Client: Which surface of the target does this binder cover? The target is an Hpt domain-containing protein from Achromobacter, and the binder is a nanobody.
Target sequence: LGRTLSELTGIAWESPAATGSAEDLKDGQAILDALRQTFLQSCKASLETLRHAQAQGDTAQLLAELHSLGGALNVFRVHDVARDCSELDQAVRQTGIAANAAAIDRLCDALRQMEQHLPPGT
Starting nanobody sequence: QVQLVETGGGLVQAGGSLRLSCATSGFTFRHNPPGWYRQAPGKERELVASIFNFGGTIYADSVKGRFTISRDNAKNTISLEMNSLKPDDTAVYYCNIFDLETMQFLNWGQGTQVTVSS

In silico complex, binder last:
Amino acid sequence: LGRTLSELTGIAWESPAATGSAEDLKDGQAILDALRQTFLQSCKASLETLRHAQAQGDTAQLLAELHSLGGALNVFRVHDVARDCSELDQAVRQTGIAANAAAIDRLCDALRQMEQHLPPGT
Amino acid sequence: QVQLVETGGGLVQAGGSLRLSCATSGFTFRHNPPGWYRQAPGKERELVASIFNFGGTIYADSVKGRFTISRDNAKNTISLEMNSLKPDDTAVYYCNIFDLETMQFLNWGQGTQVTVSS
């Protein structure tokens, strides 16, 4: 349940880069921090969009967001959640939002768990 | 072997503009974020801008709204358009790519000098 972002992505977000110089360590950490923050803010935005689409019964918006989110998750190597997006896309196309509420809730919980790695007020 | 060559630096008046370019050879970006870095005399190197494969960008606070990073995958280049330049932007500018597999930067090039006169 409390999987780290590193476990989810296969990227060593919590560890400083093992580099040869102090400047490389600093700059490597800066790029990793920036990349982490950008990815996590994208997850936050997707969570908000999915919840809104679900509340409105807006199937088109929900499916578009699943497609976009799945692409981003694959770039960041979060393949399990990306596969969940693909499977949910197919299920919603077949039986609609209401029939898939539990799966949508589970996806949103996964995004919320990733989002909790953002600093407060970001 | 991977090589990074920075060009486009020079002397410019405050308020002016420059466009830096970075040519890469022997490397394709894939998911590894390319970026621009700078080091002013007596200061540590700092990240200026980076652009991600999925289209996201990040800028140092000191350059937001003035600098724009872009990439051209067909030419294997990244560029930094610098507008409204200030004397504080004076530095040697370097491009590099952070390799997420090795957690290391590629070998640093010589950089390109940018000097902004008041």

Consultant: It covers a mostly helical face. The middle is greasy: target I31, L32, A34 and L35, with T38 beside them and V75 and F76 close by. One end is charged, with target E23, D24, K26 and D27, and target R77 adds a positive charge elsewhere in the site. In the starting model, the binder's framework holds the charged end: R45 forms salt bridges with target D24 and D27, Q39 hydrogen-bonds to target E23, and W108 hydrogen-bonds to target D24. The binder's CDR2 and CDR3 cover the greasy middle. All of this is computed: the structures are models, and whether a substitution helps or hurts binding is a prediction that no experiment has confirmed.

Client: The first round makes two substitutions, F52Y in CDR2 and F98Y in CDR3. Binder F52 lies against target L35 and T38, and binder F98 against target G28, I31 and L32. Is the F52Y, F98Y variant going to bind the target worse?

Consultant: Yes, worse, according to the prediction, so the starting design stays the parent. The model doesn't settle on a reliable pose, so there are no new contacts to read. A likely reason is polarity: each tyrosine brings a hydroxyl group to a largely greasy surface. The two changes come together, so neither can be blamed alone.

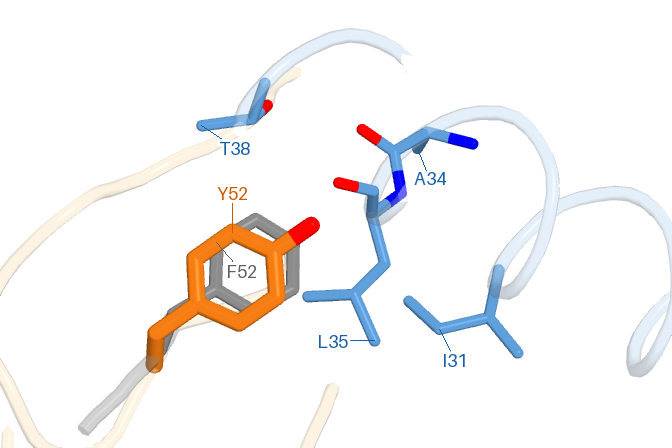
Close-up of F52Y laid onto the earlier design's pose, with the old side chain in gray, the new one in orange and target residues I31, A34, L35 and T38 in blue. Each close-up shows one of several predicted models, with close polar atoms joined by dashes; the description keeps to bonds found in a majority of the models.

Client: The next round goes back to F52 with F52L, and adds E101D in CDR3. Binder E101 forms a salt bridge with target R77. Would F52L with E101D be a gain or a loss for binding to the target?

Consultant: A gain, by the prediction, and this variant becomes the parent. L52 now rests on target A34 and L35, D101 keeps the salt bridge with target R77, and binder M103 picks up target I11. Leucine is still greasy and aspartate is still acidic, so the character of both contacts probably survives. How much each substitution contributes is unknown.

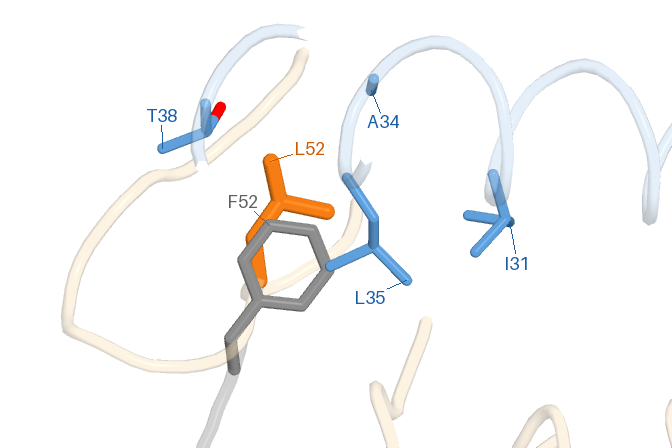
Close-up of F52L with target residues I31, A34, L35 and T38.

Client: Now two neighbors in CDR3 change, L100V and D101N. Binder L100 only grazes target L32, L35 and R77, while D101 holds its salt bridge with R77. Is the L100V, D101N variant worse at binding than the parent?

Consultant: Yes, and by a wide margin in the prediction. The parent is unchanged. No dependable pose emerges for the pair. Asparagine is close to aspartate in size but has no charge, so the loss of the salt bridge to target R77 is the likelier cause, though L100V is not tested separately.

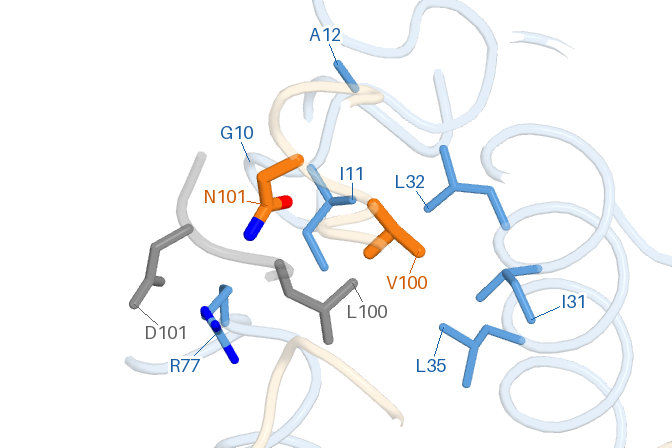
Close-up of L100V and D101N laid onto the earlier design's pose, with target residues including I11, L32, L35 and R77.

Client: The next round is a single substitution in CDR2, I58L. Binder I58 sits against target A34. How would you describe the impact of I58L on binding?

Consultant: Negligible, most likely; the prediction puts the two about level, and the parent keeps I58. L58 sits against the same target A34. Isoleucine and leucine are equally greasy and the same size, which probably explains the tie.

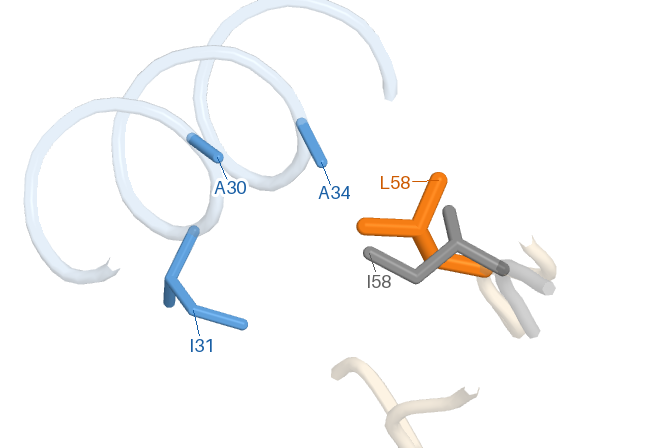
Close-up of I58L with target residues A30, I31 and A34.

Client: Back to the CDR3 pair, this time with L100Y and D101F. The old contacts are as before: a light touch from L100, and a salt bridge from D101 to target R77. Is this variant going to bind the target worse?

Consultant: Yes, much worse, as predicted, and the parent stands. Again the modelled complex is too uncertain to give contacts. Phenylalanine can't form a salt bridge with target R77, which is the probable problem, but the larger tyrosine at 100 arrives with it and may share the blame.

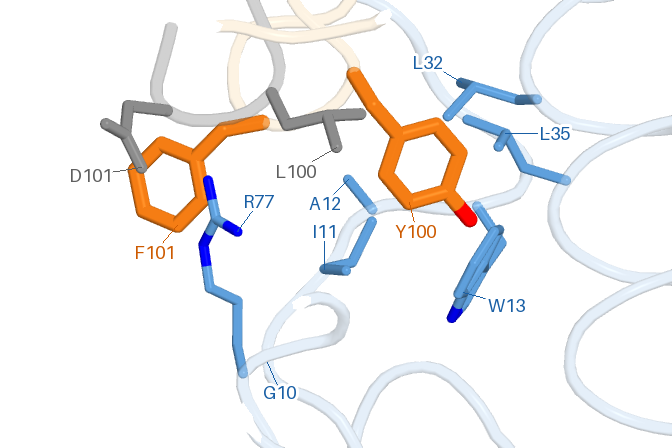
Close-up of L100Y and D101F laid onto the earlier design's pose, with target residues including I11, L32, L35 and R77.

Client: This round has three substitutions: H31L in CDR1, F54L in CDR2 and L100A in CDR3. Binder H31 brushes target V75 and R77, F54 lies against target T38 and F76, and L100 has only its light contacts. Would the three together be a gain or a loss for binding to the target?

Consultant: A loss, by the prediction, so the parent carries on unchanged. The model gives no trustworthy placement for any of the three new side chains. Nothing in the contacts explains the result, and it can't be pinned on one substitution.

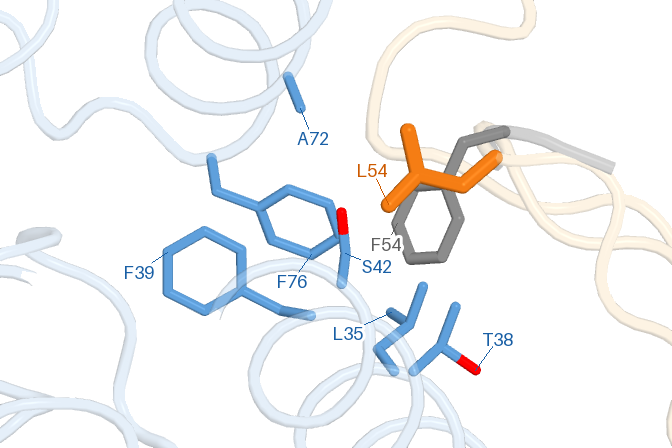
Close-up of F54L with target residues including L35, T38, A72 and F76.

Client: H31L and F54L return in the next round, now with N53P in CDR2 and with L100 left alone. Binder N53 lies against target V75. Is the H31L, N53P, F54L variant worse at binding than the parent?

Consultant: No, it's predicted to be better, and it becomes the parent. L31 now packs against target V75, P53 reaches target L35 and V75, and L54 settles on target A72 and F76. The likely reason is that three greasy side chains suit a greasy patch. Compared with the previous round, N53P is added and L100A is absent, so either difference could matter.

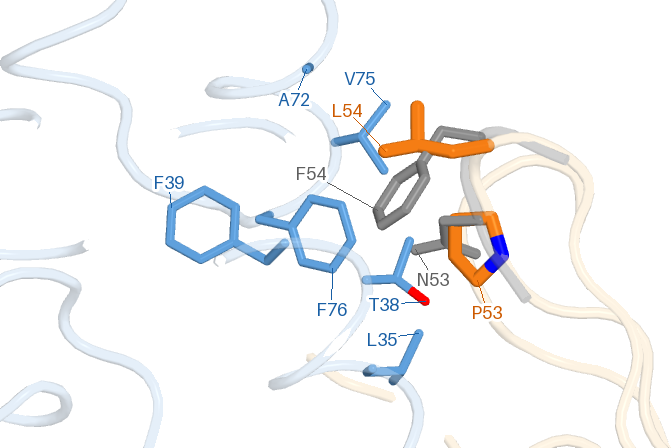
Close-up of F54L and N53P with target residues including L35, T38, A72, V75 and F76.

Client: Next come S50G in CDR2 and D101W in CDR3. Binder S50 makes slight contact with target I31, and D101 still pairs with target R77. How would you describe the impact of this pair on binding?

Consultant: Negative, most likely, and strongly so in the prediction. The parent stays as it is. No pose can be relied on here. Tryptophan has no negative charge to offer target R77, so the lost salt bridge is the probable cause, though S50G isn't ruled out.

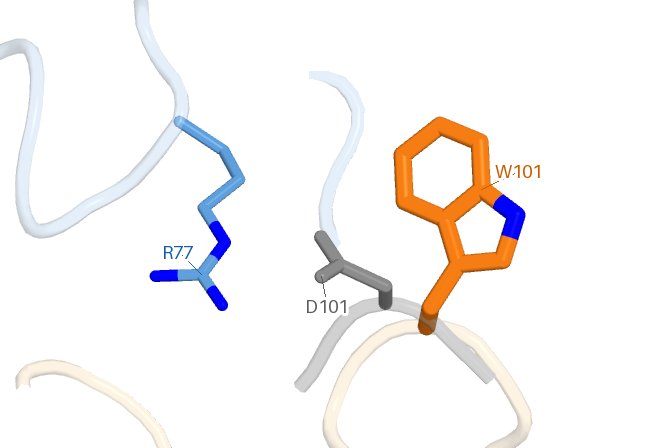
Close-up of D101W laid onto the earlier design's pose, with target residue R77.

Client: One substitution this time, G56N in CDR2. Binder G56 has no steady contact with the target. Is the G56N variant going to bind the target worse?

Consultant: No, better, the prediction says, and G56N joins the parent. N56 forms a hydrogen bond to target T38. In exchange, binder N32 loses a hydrogen bond to target R77, and L100 no longer packs there. Since G56N is alone, the gain is its own, and the new polar contact with T38 is the likely source.

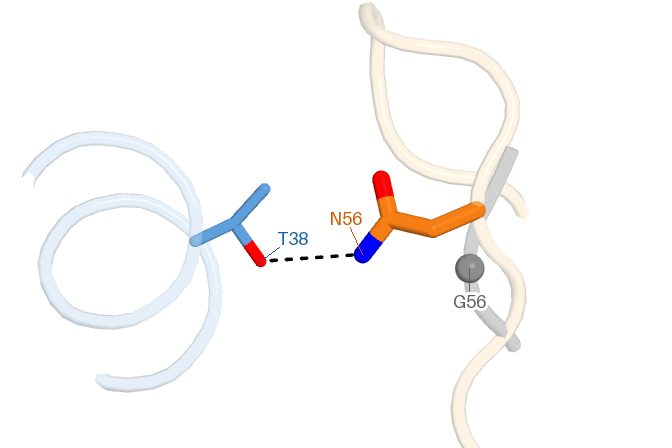
Close-up of G56N with target residue T38.

Client: Now L52S in CDR2 and F98N in CDR3. Binder L52 rests on target A34 and L35, and F98 on target G28, I31 and L32. Would L52S with F98N be a gain or a loss for binding to the target?

Consultant: A loss, and a large one by the prediction, so the parent keeps L52 and F98. The modelled interface doesn't hold together well enough to describe. Both new side chains are small and polar where the target is mostly greasy, which probably costs binding, but the round can't separate the two.

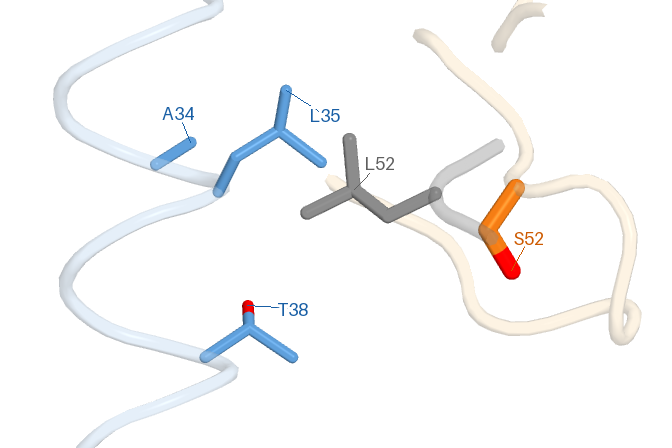
Close-up of L52S laid onto the earlier design's pose, with target residues A34, L35 and T38.

Client: Three substitutions next: F29S and P33L in CDR1, and M103A in CDR3. Binder F29 has no steady target contact, and P33 packs against target I31 and L35. M103 covers target I11, A12, P16, A17 and L32, and its backbone hydrogen-bonds to the backbone of A17. Is this variant worse at binding than the parent?

Consultant: Yes, worse, by the prediction, and the parent is kept. S29 still has no steady contact, and L33 keeps target I31 and L35. A103 retains only target P16 and the backbone bond to A17. Elsewhere, N56 loses its hydrogen bond to target T38. Alanine's smaller side chain accounts for the thinner contact at 103, but whether that drives the result is unclear with three changes at once.

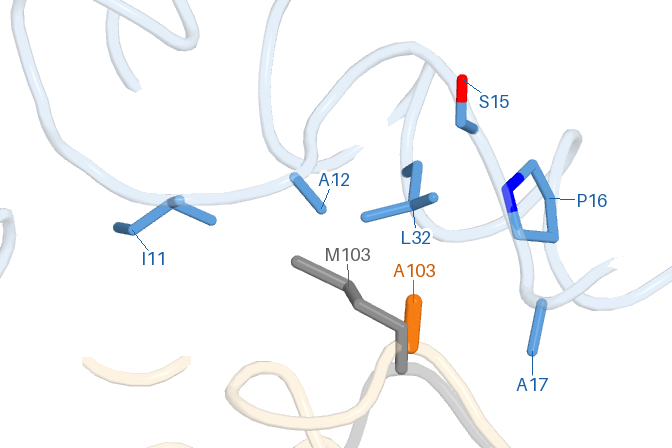
Close-up of M103A with target residues including I11, P16, A17 and L32.

Client: Positions 52 and 98 change again, with L52M in CDR2 and F98Q in CDR3. The parent's contacts there are the same: L52 on target A34 and L35, F98 on target G28, I31 and L32. How would you describe the impact on binding?

Consultant: Negative, most likely, and the predicted drop is large. The parent is unchanged. The model offers no firm pose. Methionine is still greasy, so the polar glutamine facing target I31 and L32 is the likelier culprit, though L52M isn't cleared.

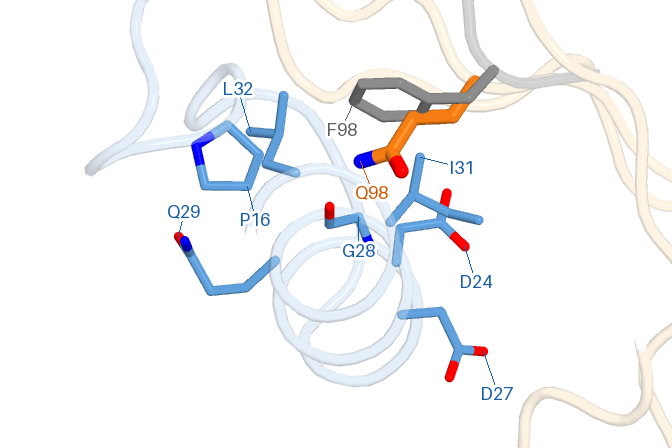
Close-up of F98Q laid onto the earlier design's pose, with target residues including D24, D27, G28, I31 and L32.

Client: This round pairs L54I in CDR2 with F105L in CDR3. Binder L54 packs against target T38, A72, V75 and F76, and F105 against target D24, D27 and G28. Is the L54I, F105L variant going to bind the target worse?

Consultant: Yes, far worse, as predicted, so neither change is carried forward. I54 keeps target T38 and A72 but loses V75 and F76, and L105 keeps D27 and G28 but loses D24. Binder R45 also gives up its hydrogen bond to the backbone of target E23, while E44 gains a salt bridge with target K26. Poorer contact at both changed positions may explain the drop, in shares that can't be divided.

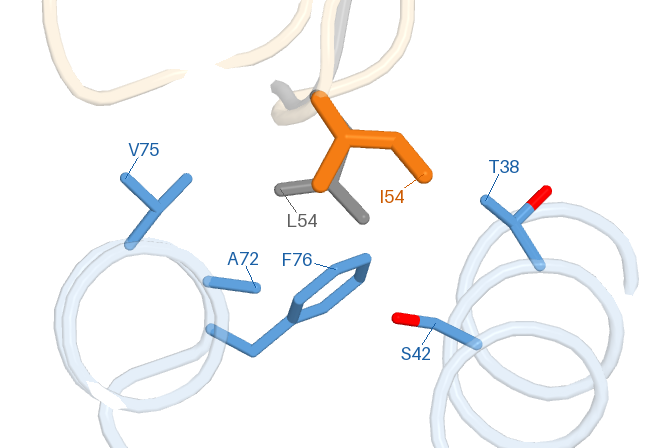
Close-up of L54I with target residues including T38, A72, V75 and F76.

Client: Position 54 again, alone this time: L54Y, with the same old contacts on target T38, A72, V75 and F76. Would L54Y be a gain or a loss for binding to the target?

Consultant: A loss, in the prediction, and the parent keeps L54. The Y54 side chain hydrogen-bonds to the backbone of target G71 and A72 and still touches A72 and V75, but it no longer packs on T38 or F76. Nothing else changes, so the loss belongs to this substitution. The new polar bonds probably don't make up for the lost greasy contact.

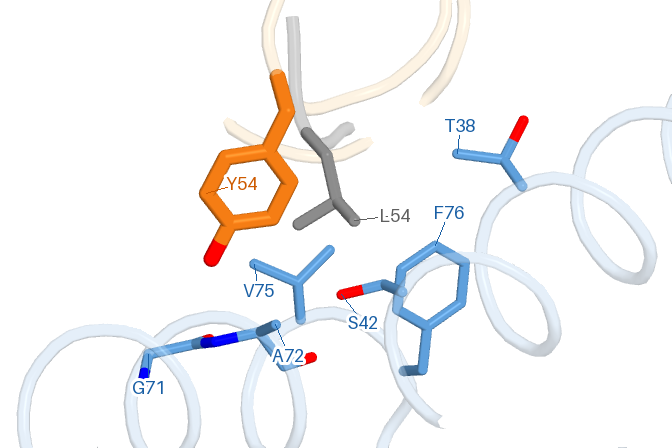
Close-up of L54Y with target residues including T38, G71, A72, V75 and F76.

Client: Next, two alanines in CDR3, L100A and M103A. Binder L100 packs against target L35, and M103 has its broad contact with target I11, A12, P16, A17 and L32, plus the backbone bond to A17. Is the L100A, M103A variant worse at binding than the parent?

Consultant: No, it's better, the prediction says, and it becomes the parent. A100 and A103 now make only faint contact with the target, and binder L52 lets go of target L35. Binder L31 gains target F76 and R77. On balance the contacts don't account for the improvement. The result does suggest that neither large side chain is essential.

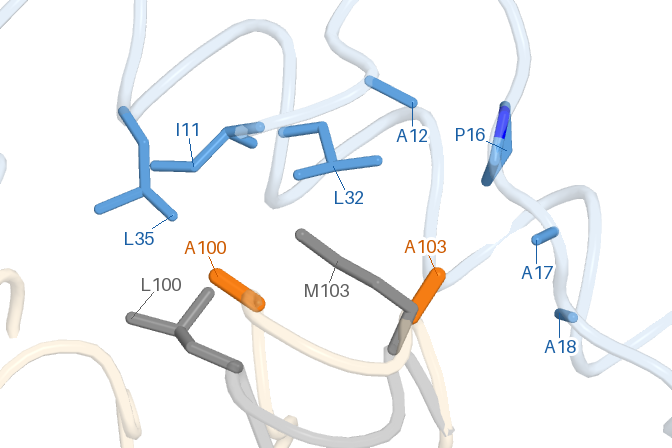
Close-up of M103A and L100A with target residues including I11, P16, A17, L32 and L35.

Client: Now L31F in CDR1 and L52H in CDR2. Binder L31 packs against target I11, L35, F76 and R77, and L52 against target A34. How would you describe the impact of this pair on binding?

Consultant: Negative, most likely, with a large predicted drop. The parent holds. No believable pose comes out of the model. Histidine is more polar than leucine and probably suits target A34 less well, but the bulkier phenylalanine at 31 could be just as much at fault.

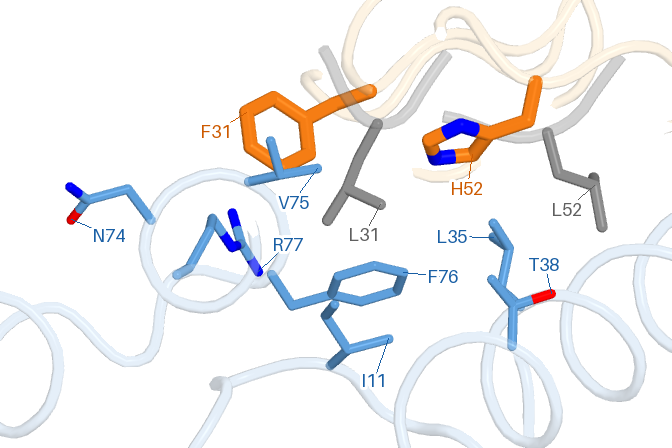
Close-up of L31F and L52H laid onto the earlier design's pose, with target residues including I11, L35, V75, F76 and R77.

Client: I58L comes back, this time with R30D in CDR1. Binder R30 lightly touches target N74 and V75, and I58 packs against target A34. Is the R30D, I58L variant going to bind the target worse?

Consultant: No, better, by the prediction, and both changes enter the parent. D30 packs against target V75, L58 stays on target A34, and binder L52 regains target L35. I58L made no real difference alone in an earlier parent, which points toward R30D without proving it. Swapping a positive charge for a negative one may help in a site that contains target R77.

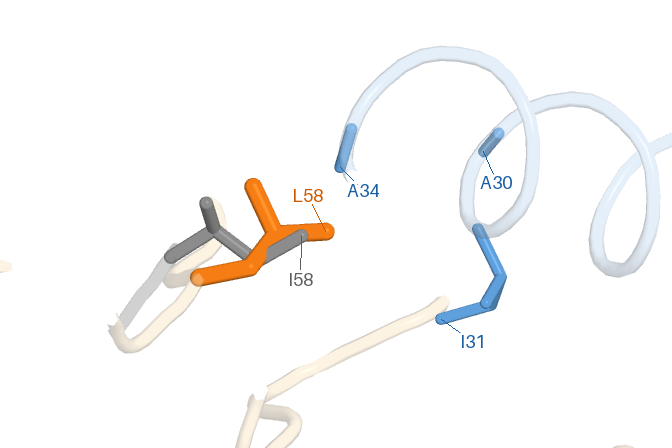
Close-up of I58L with target residues A30, I31 and A34.

Client: Then L31N in CDR1 with D101K in CDR3. Binder L31 packs against target I11, L35, F76 and R77, and D101 forms the salt bridge with R77. Would L31N with D101K be a gain or a loss for binding to the target?

Consultant: A loss, and a large one as predicted, so the parent stays as it was. The model can't place the new side chains with any confidence. Lysine and target R77 are both positively charged and should repel each other, which is a likely reason, though the polar L31N may add to the harm.

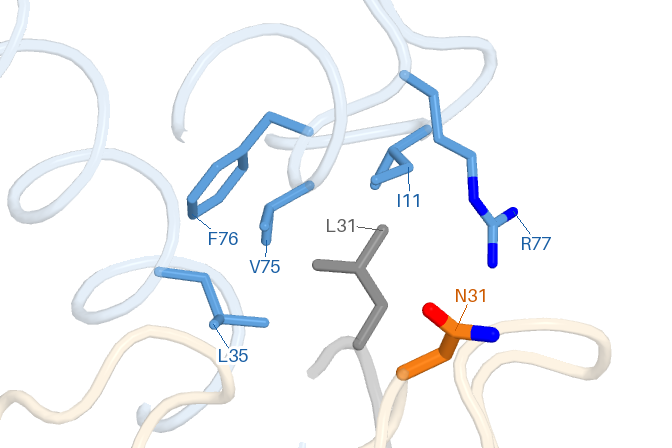
Close-up of L31N laid onto the earlier design's pose, with target residues including I11, L35, V75, F76 and R77.

Client: Which design is the overall best, then?

Consultant: The parent from the R30D, I58L round, which is predicted to bind far better than the starting design.
Final nanobody sequence: QVQLVETGGGLVQAGGSLRLSCATSGFTFDLNPPGWYRQAPGKERELVASILPLGNTLYADSVKGRFTISRDNAKNTISLEMNSLKPDDTAVYYCNIFDADTAQFLNWGQGTQVTVSS

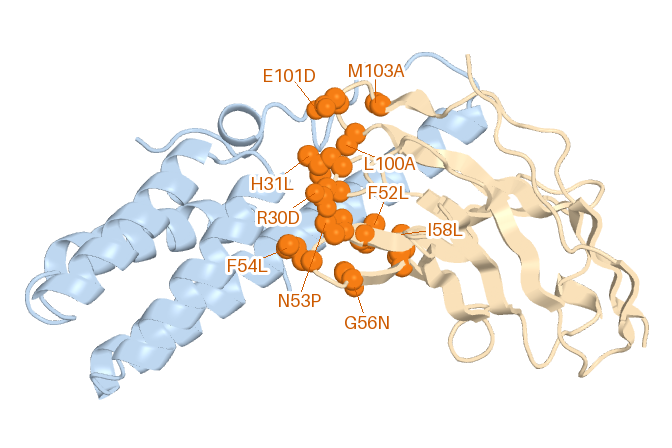
The whole final complex, with the target in pale blue, the binder in pale orange, and the side chains that differ from the start shown as orange spheres.

Client: What does this target want from a binder?

Consultant: The predictions favor greasy side chains over the middle of the site. In CDR2, L52 faces target A34 and L35, P53 faces L35, V75 and F76, and L54 faces T38, A72 and F76. Position 54 has the clearest evidence, because tyrosine alone there is predicted to hurt. At 52, leucine is the best residue tried, but every change there came with another. Position 58 accepts isoleucine or leucine against target A34.

In CDR1, leucine at 31 fits the greasy patch near target R77, while phenylalanine and asparagine appear only in losing pairs. In CDR3, F98 on target I31 and L32 looks worth keeping: tyrosine, asparagine and glutamine all lose there, though always alongside a change at 52. F105 also looks worth keeping, on thinner evidence.

Charge matters at the edges. Position 101 should carry an acid for target R77: glutamate and aspartate both serve, while every neutral or positive replacement falls in a round that does far worse, always with a partner change. R45, never varied here, is modelled in salt bridges with target D24 and D27. A polar side chain has one well-supported place, N56, beside target T38.

The main things to avoid are polar groups against the greasy middle and anything but an acid facing target R77. Nor is more bulk always better: alanines at 100 and 103 are predicted to help as a pair, even though they touch the target less.